# Designing a minibinder for Elongin-B

Elongin-B target: MDVFLMVRRKKLSIFTDCKDNTSVFELKKIIEGILKVPPENQQLFNKDNILMEDDKSLAEYGLTSIVAKAQCPATVGLAIRMDNGEFEPLEITPLSSPPDLPYVMKSQETNGQEQTS

Starting binder: EIIIRTRKRRNRYFLDLRARARYSDGRERLFRVREVYGEEGGEEVEEEQIIIDPVGRNREKMKEMARNFFRELLRGMEEMFRRIMRFIRRVLQ

Co-folded model of the target and the binder:
Amino acid sequence: MDVFLMVRRKKLSIFTDCKDNTSVFELKKIIEGILKVPPENQQLFNKDNILMEDDKSLAEYGLTSIVAKAQCPATVGLAIRMDNGEFEPLEITPLSSPPDLPYVMKSQETNGQEQTS
Amino acid sequence: EIIIRTRKRRNRYFLDLRARARYSDGRERLFRVREVYGEEGGEEVEEEQIIIDPVGRNREKMKEMARNFFRELLRGMEEMFRRIMRFIRRVLQ
């Protein structure tokens, strides 16, 4: 069953989907592909700020398809290991609202360019 | 993967939309849009980064999730909301 997640760290938001039997470690691998941070340097927290263990599934921490819907994804907190070997404190910064200035002064657009990786 | 960066200064926003579409055969397409709302100039003081990276094949649900998030985040900025959603729909078609 599909779960929809918002991974939050400071001013970063990552929206992704997976299965409820996805392990916490597998989620860390997904995040590694995005942020290039290895799983051993990640800490993930559920919405109650409980540190999630690598070998447990997301569902064991309440991240199920009933809770983590596309319309209202479940939040997972992310903390990254610092250079001193300790993990940074979990910090999620509220996103700011835009100002009341609804016009475009400058616009540049480049459409897709195909690349083989 | 879709990366949306917003930079906020007092009466100004910068919108930097970037996406990489990766096909099953390893090919990639790159998309980029940059827009400025409000007065240009001055120093950047705040940056928010939103990444949308669907792992499964839930393109329609991922678009719905993004729509709900940006509708709430960008309440009152309809033009910016529409531009972001147009970009996401183009990338996740």
């Amino acid at each position: 069953m599909d779960v929809f997640l918002m991974v939050r760290r400071k001013k970063l938001s990552i929206f992704t989907d997976c299965k409820d039997n996805t392990s916490v470690f597998e989620l860390k691998k997904i995040i590694e592909g995005i942020l290039k941070v290895p799983p051993e340097n990640q800490q993930l927290f559920n919405k109650d700020n409980i540190l999630m263990e690598d070998d447990k599934s997301l569902a064991e921490y309440g991240l199920t398809s009933i809770v983590a819907k596309a319309q209202c994804p479940a939040t997972v907190g992310l903390a990254i290991r610092m250079d001193n070997g300790e993990f940074e404190p979990l910090e999620i910064t509220p996103l700011s609202s835009p100002p009341d200035l609804p016009y475009v002064m400058k616009s540049q657009e480049t459409n897709g360019q195909e690349q083989t990786s | 993967e879709i990366i949306i960066r917003t930079r906020k200064r007092r009466n100004r926003y910068f919108l930097d939309l970037r996406a990489r579409a990766r096909y099953s055969d390893g090919r990639e397409r790159l998309f980029r849009v940059r827009e400025v709302y409000g007065e240009e100039g001055g120093e950047e003081v705040e940056e928010e980064q939103i990444i949308i990276d669907p792992v499964g094949r839930n393109r329609e649900k991922m678009k719905e999730m993004a729509r709900n998030f940006f509708r709430e985040l960008l309440r009152g900025m309809e033009e910016m909301f529409r531009r972001i959603m147009r970009f996401i729909r183009r990338v996740l078609q």

Every structure and binding outcome here is computed, not measured.

## L30F + L73M

Problem: Does L30F + L73M damage the interface?

Solution: No, predicted binding holds. Phe30, on the binder's third strand, still rests against target Gln115 but loses leucine's backbone hydrogen bond to Gln113. In the first helix, Met73 gives up target Leu95 and only grazes Pro98. The starting design remains the running best.

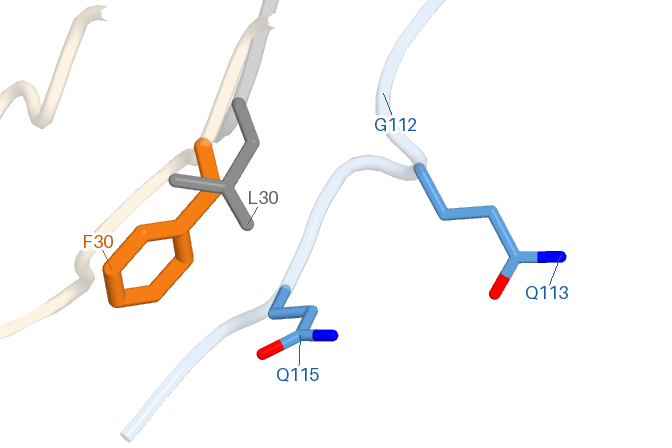
L30F near target Gly112, Gln113 and Gln115, with the old side chain gray, the new one orange and target residues blue. Dashes in these pictures mark polar contacts in a single prediction; only those that persist from model to model count as bonds in the text.

## R34S + E35D

Problem: How would R34S + E35D change the interaction?

Solution: It likely wouldn't. Both third-strand side chains shorten, and hydrogen bonds to target Gln108 and Ser107 disappear. These links to the target's tail seem dispensable.

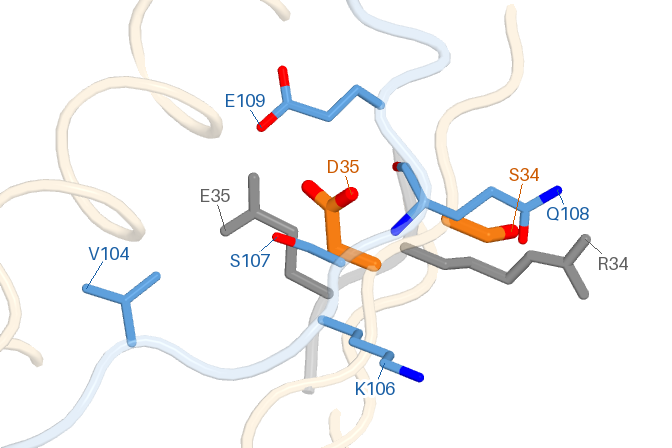
R34S + E35D near target Val104 and Lys106 through Glu109.

## L30T + N68H

Problem: Does L30T + N68H tighten or loosen the modelled complex?

Solution: Neither. Thr30 lets go of target Gln113 and Gln115, while His68, in the first helix, lies against target Gln71 as asparagine did.

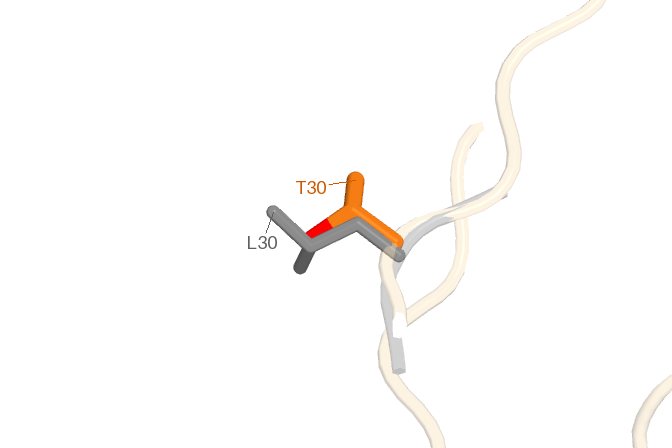
L30T, with the old binder overlaid on the new pose and no target residue close enough to draw.

## Y37Q + E79W

Problem: Does the Y37Q + E79W variant hold on as well as before?

Solution: No, it is predicted to hold less well. The binder's Tyr37 leaned on target Val104 from a loop, and Glu79 brushed it from the second helix. Neither replacement finds a steady partner, and the pose shifts. Losing the aromatic contact may matter, but so may the bulky tryptophan.

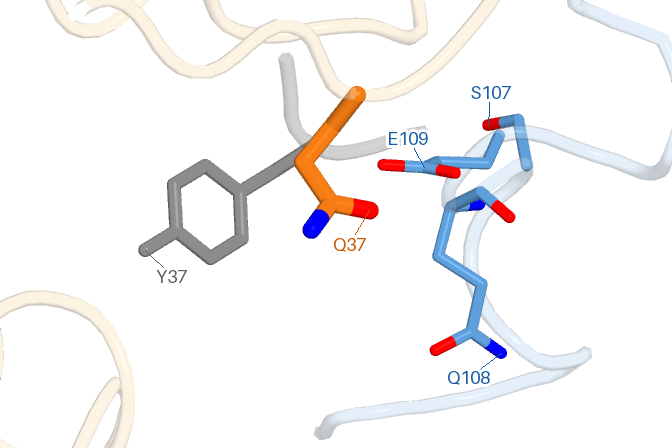
Y37Q near target Ser107, Gln108 and Glu109, with the old binder overlaid on the new pose.

## I52L + R83I

Problem: Does I52L + R83I harm the interface?

Solution: No, binding likely holds. Leu52, on the fourth strand, preserves the hydrophobic contact with target Phe15. In the second helix, Ile83 forfeits arginine's salt bridge to target Glu109 at no apparent net cost.

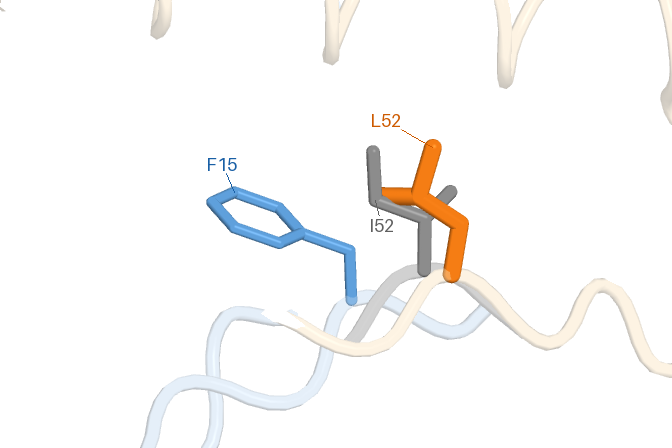
I52L beside target Phe15.

## D53Y

Problem: How would D53Y change the interaction?

Solution: It is predicted to strengthen it. This fourth-strand position keeps its backbone hydrogen bonds to target Phe15 and Thr16. Aspartate touched target Ile34, whereas tyrosine reaches both Ile30 and Ile34. An aromatic ring probably suits this greasy helix surface better than a charge does. D53Y joins the running best.

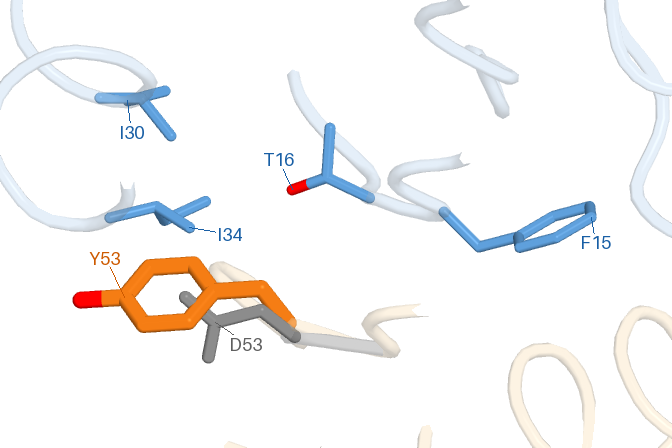
D53Y among target Phe15, Thr16, Ile30 and Ile34.

## R10K

Problem: In the model, does R10K tighten or loosen the complex?

Solution: Neither. This first-strand residue stays positive and only skims target Pro99, before and after. The running best keeps arginine.

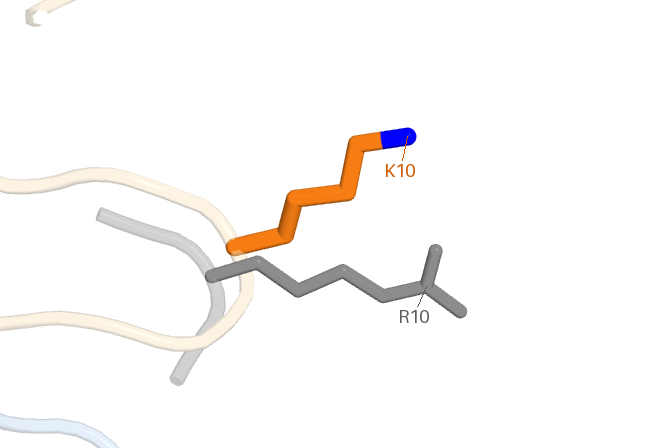
R10K, with no target residue close enough to draw.

## Q49E + Y53L

Problem: Does the Q49E + Y53L variant grip as well as the running best?

Solution: No, its predicted grip is weaker. Glu49, on the fourth strand, retains the backbone bonds to target Lys11 and Ser13 and the contact with Leu12. Leu53 still meets target Ile34 but misses Ile30. Its shorter reach is a plausible cause, though the pair doesn't isolate it.

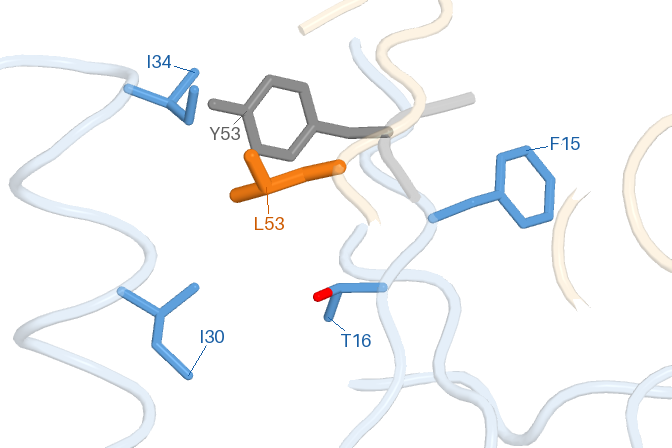
Y53L among target Phe15, Thr16, Ile30 and Ile34.

## L30E + Y53L

Problem: Does L30E + Y53L damage the interface?

Solution: No, predicted binding is about the same. Glu30 leaves target Gln115, and Leu53 trades its backbone bonds and both target isoleucines for contact with Phe15. The pose shifts, with binder Ile50 now pairing with target Lys11 and Ser13. That rearrangement may compensate, so losing Tyr53 is not always costly. The running best keeps tyrosine.

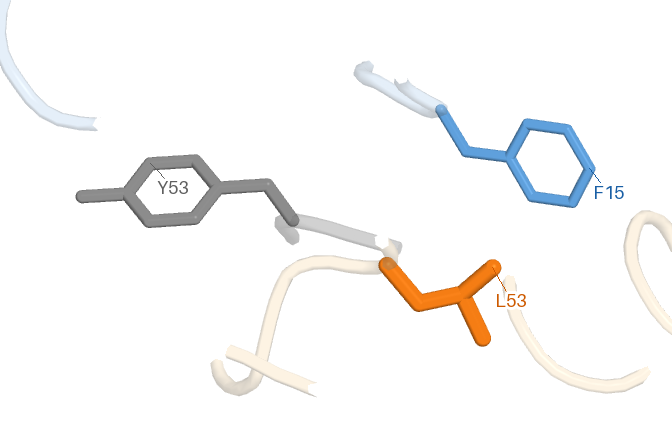
Y53L beside target Phe15, with the old binder overlaid on the new pose.

## E1M + T6I

Problem: What would E1M + T6I do to the interaction?

Solution: It would strengthen it, the model predicts. The binder's first residue had no steady partner, but methionine settles against target Ile34, adding nonpolar cover near binder Tyr53. Position 6 makes no lasting target contact either way, though isoleucine may stabilize the first strand. The credit cannot be divided, and both edits enter the running best.

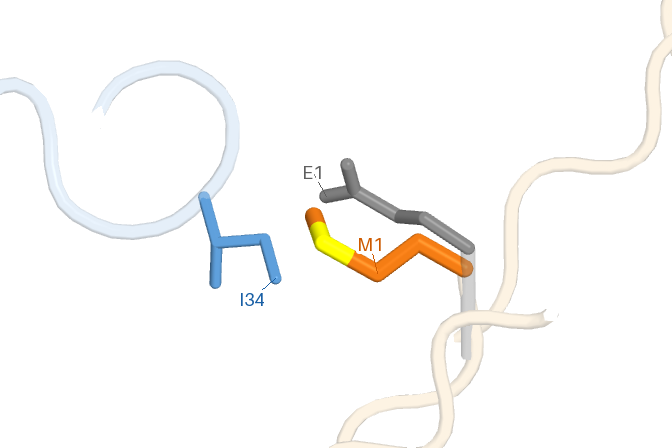
E1M beside target Ile34.

## M62L + M65L

Problem: Does M62L + M65L tighten or loosen the computed complex?

Solution: Neither. In the first helix, Leu62 keeps target Phe4 and Asp17 but drops Thr16. Leu65 fills methionine's place among target Phe4, Phe15, Ala70 and Pro73. This patch seems to accept either hydrophobic side chain.

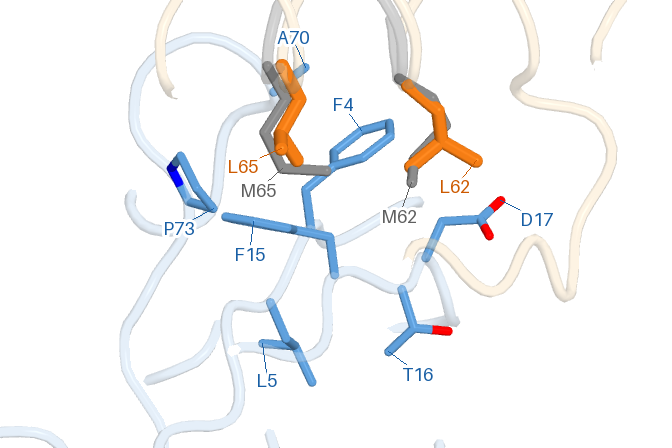
M62L + M65L among target Phe4, Leu5, Phe15, Thr16, Asp17, Ala70 and Pro73.

## R12L + I50L

Problem: Does the R12L + I50L variant hold on as well as before?

Solution: No, predicted binding weakens. Leu12, in a binder loop, removes a positive charge near target Lys106 and grazes Met105. Leu50 touches target Ser13 and Phe15 as isoleucine did. The contacts don't explain the decline, though isoleucine's branched shape may better support the fourth strand.

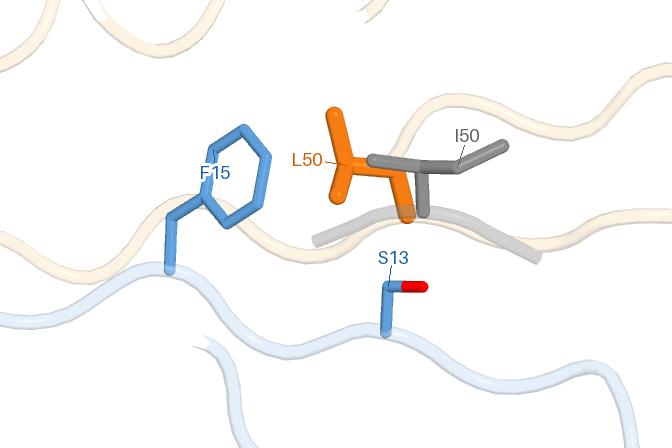
I50L beside target Ser13 and Phe15.

## Q49E

Problem: Does Q49E alone hurt the interface?

Solution: No, binding likely holds. The pose shifts, but the backbone bonds to target Lys11 and Ser13 and the contact with Leu12 persist. This points toward Y53L, or the combination, as the cause of the earlier Q49E + Y53L decline.

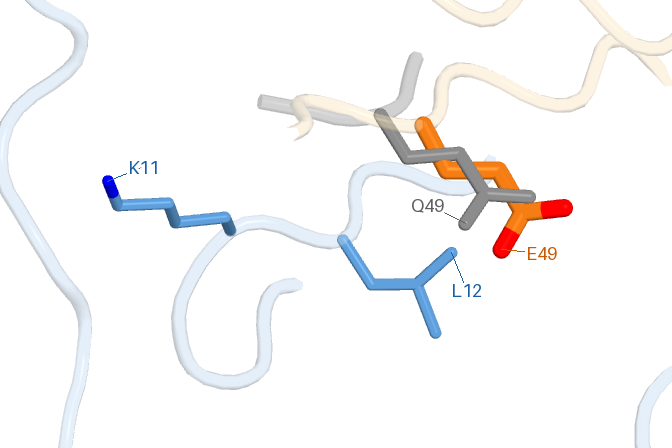
Q49E beside target Lys11 and Leu12.

## E64D + R83N

Problem: How would E64D + R83N change the interaction?

Solution: It likely wouldn't. Shortening the first helix's Glu64 removes only a glancing touch on target Ala70 and Gln71. Asn83 loses the salt bridge to target Glu109, which again looks expendable.

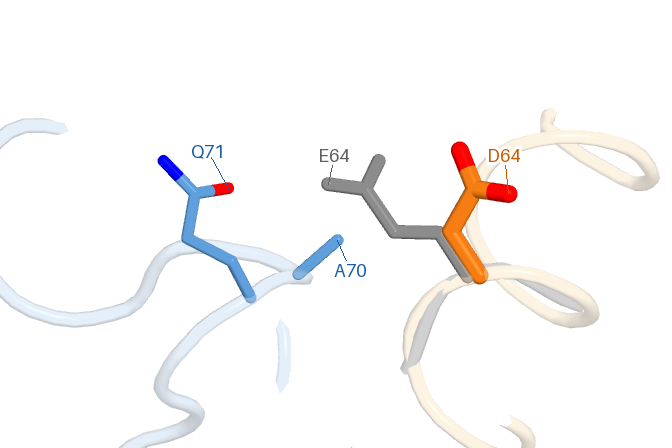
E64D near target Ala70 and Gln71.

## K8L + M77Q

Problem: In the model, does K8L + M77Q tighten or loosen the complex?

Solution: It tightens it greatly. Leu8, on the first strand, abandons lysine's hydrogen bonds to target Ser96. Gln77, in the loop between the helices, only brushes target Pro98, where methionine sat firmly, and Pro99.

The pose shifts, however. Binder Arg10 takes over the bonds to Ser96, and Arg5 bonds to the backbone of target Ile34 as Met1 leaves that residue. The gain probably comes from this resettling, and neither edit can claim it alone. Both join the running best.

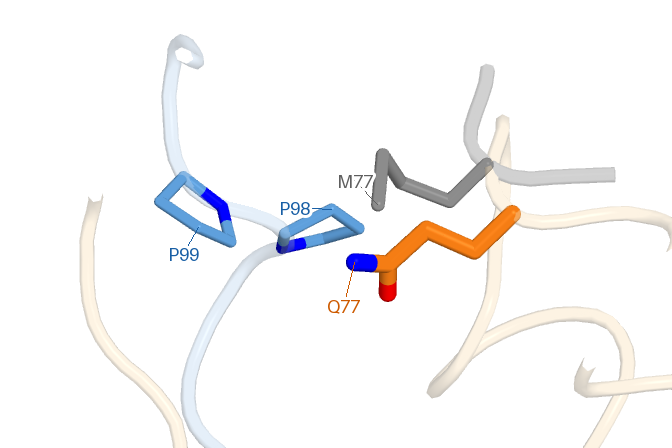
M77Q near target Pro98 and Pro99, with the old binder overlaid on the new pose.

## E35D + R90F

Problem: Does the E35D + R90F variant grip as well as the running best?

Solution: No, its predicted grip is far weaker. Asp35 loses glutamate's contact with target Thr110, and Phe90, in the second helix, cannot replace arginine's salt bridge to target Glu114. Binder Arg10 also releases target Ser96 and Pro99. E35D was tolerated earlier, which casts suspicion on R90F, but that was in a different pose.

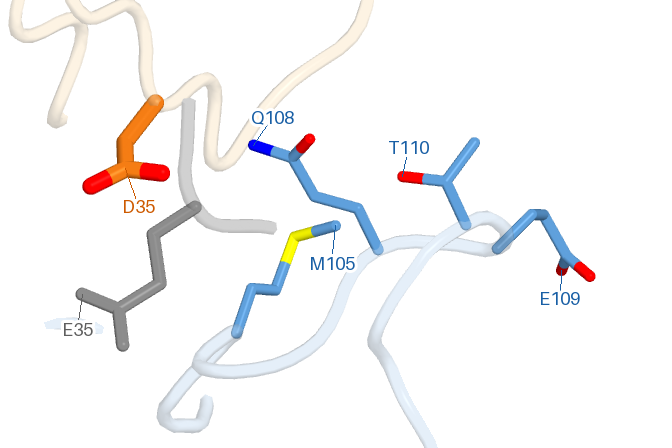
E35D near target Met105, Gln108, Glu109 and Thr110.

## E47F + N68D

Problem: Does E47F + N68D damage the interface?

Solution: Yes, predicted binding suffers badly. Fourth-strand position 47 only skims target Lys11 with either side chain. Binder Asn68 was hydrogen-bonded to the backbone of target Gln71, and aspartate loses that bond, perhaps because it lacks the amide donor. Binder Arg10's bond to the target Ser96 backbone also goes. Either edit could be responsible.

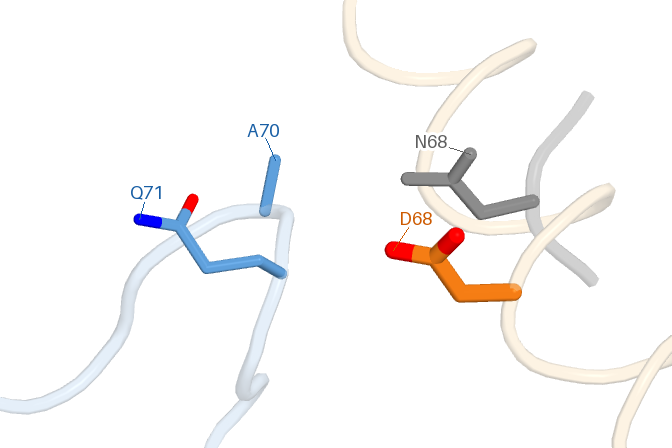
N68D near target Ala70 and Gln71.

## Q49E + R83E

Problem: How would Q49E + R83E change the interaction?

Solution: It likely wouldn't. Glu49 preserves the pairing with target Lys11 and Ser13. Binder position 83 now only grazes target Gly112, so reversing its charge disturbs little. Neither edit is kept.

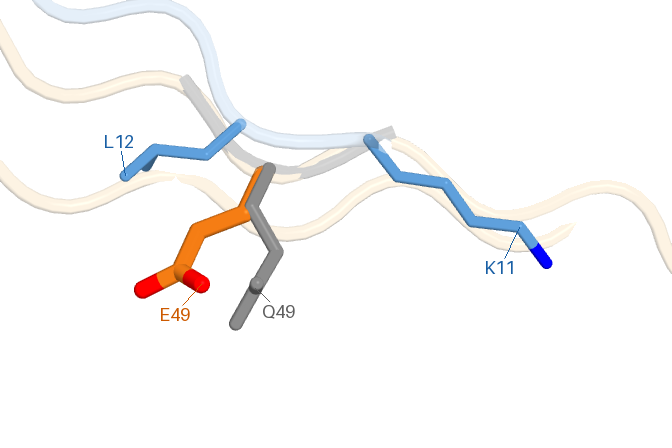
Q49E next to target Lys11 and Leu12.

## What Elongin-B wants from a binder

The best design carries E1M + T6I + K8L + D53Y + M77Q. It is predicted to bind far better than the starting design, with a confidently modelled interface.

Final binder: MIIIRIRLRRNRYFLDLRARARYSDGRERLFRVREVYGEEGGEEVEEEQIIIYPVGRNREKMKEMARNFFRELLRGQEEMFRRIMRFIRRVLQ

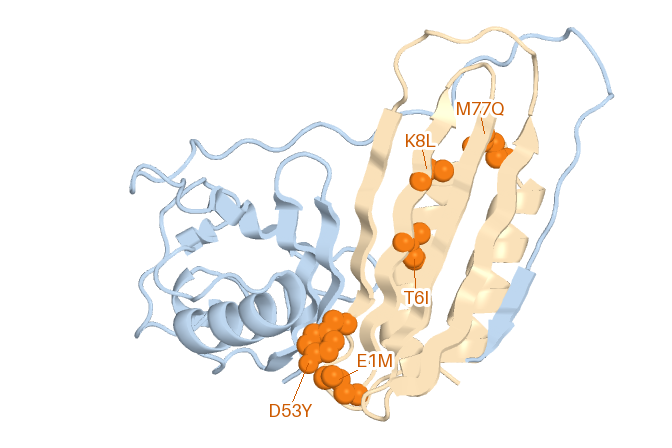
The final complex, with the target pale blue, the binder pale orange and side chains that differ from the start as orange spheres.

The predictions favor a binder strand that pairs with the target's Lys11 to Phe15 stretch through the backbones of positions 49, 51 and 53. Position 49 accepts glutamine or glutamate, while 50 to 52 offer hydrophobic side chains to target Leu12, Ile14 and Phe15. At 53, tyrosine spanning target Ile30 and Ile34 is the only gain traced to a single edit.

Alongside, the models favor methionine or leucine at binder positions 62 and 65 over target Phe4, with Phe69 against target Phe15 and Leu95. Polar links complete the final pose: binder Arg5 to the target's Ile34 backbone, Arg10 to Ser96, Asn68 to the Gln71 backbone and Arg90 to Glu114. Binder positions 30 and 83 tolerated varied side chains in the poses tested.

The predictions argue against aspartate at 53 and against disturbing that polar network, as E35D + R90F and E47F + N68D do. They also call for caution with Y37Q + E79W, R12L + I50L and Q49E + Y53L, although these paired edits leave the individual culprits uncertain.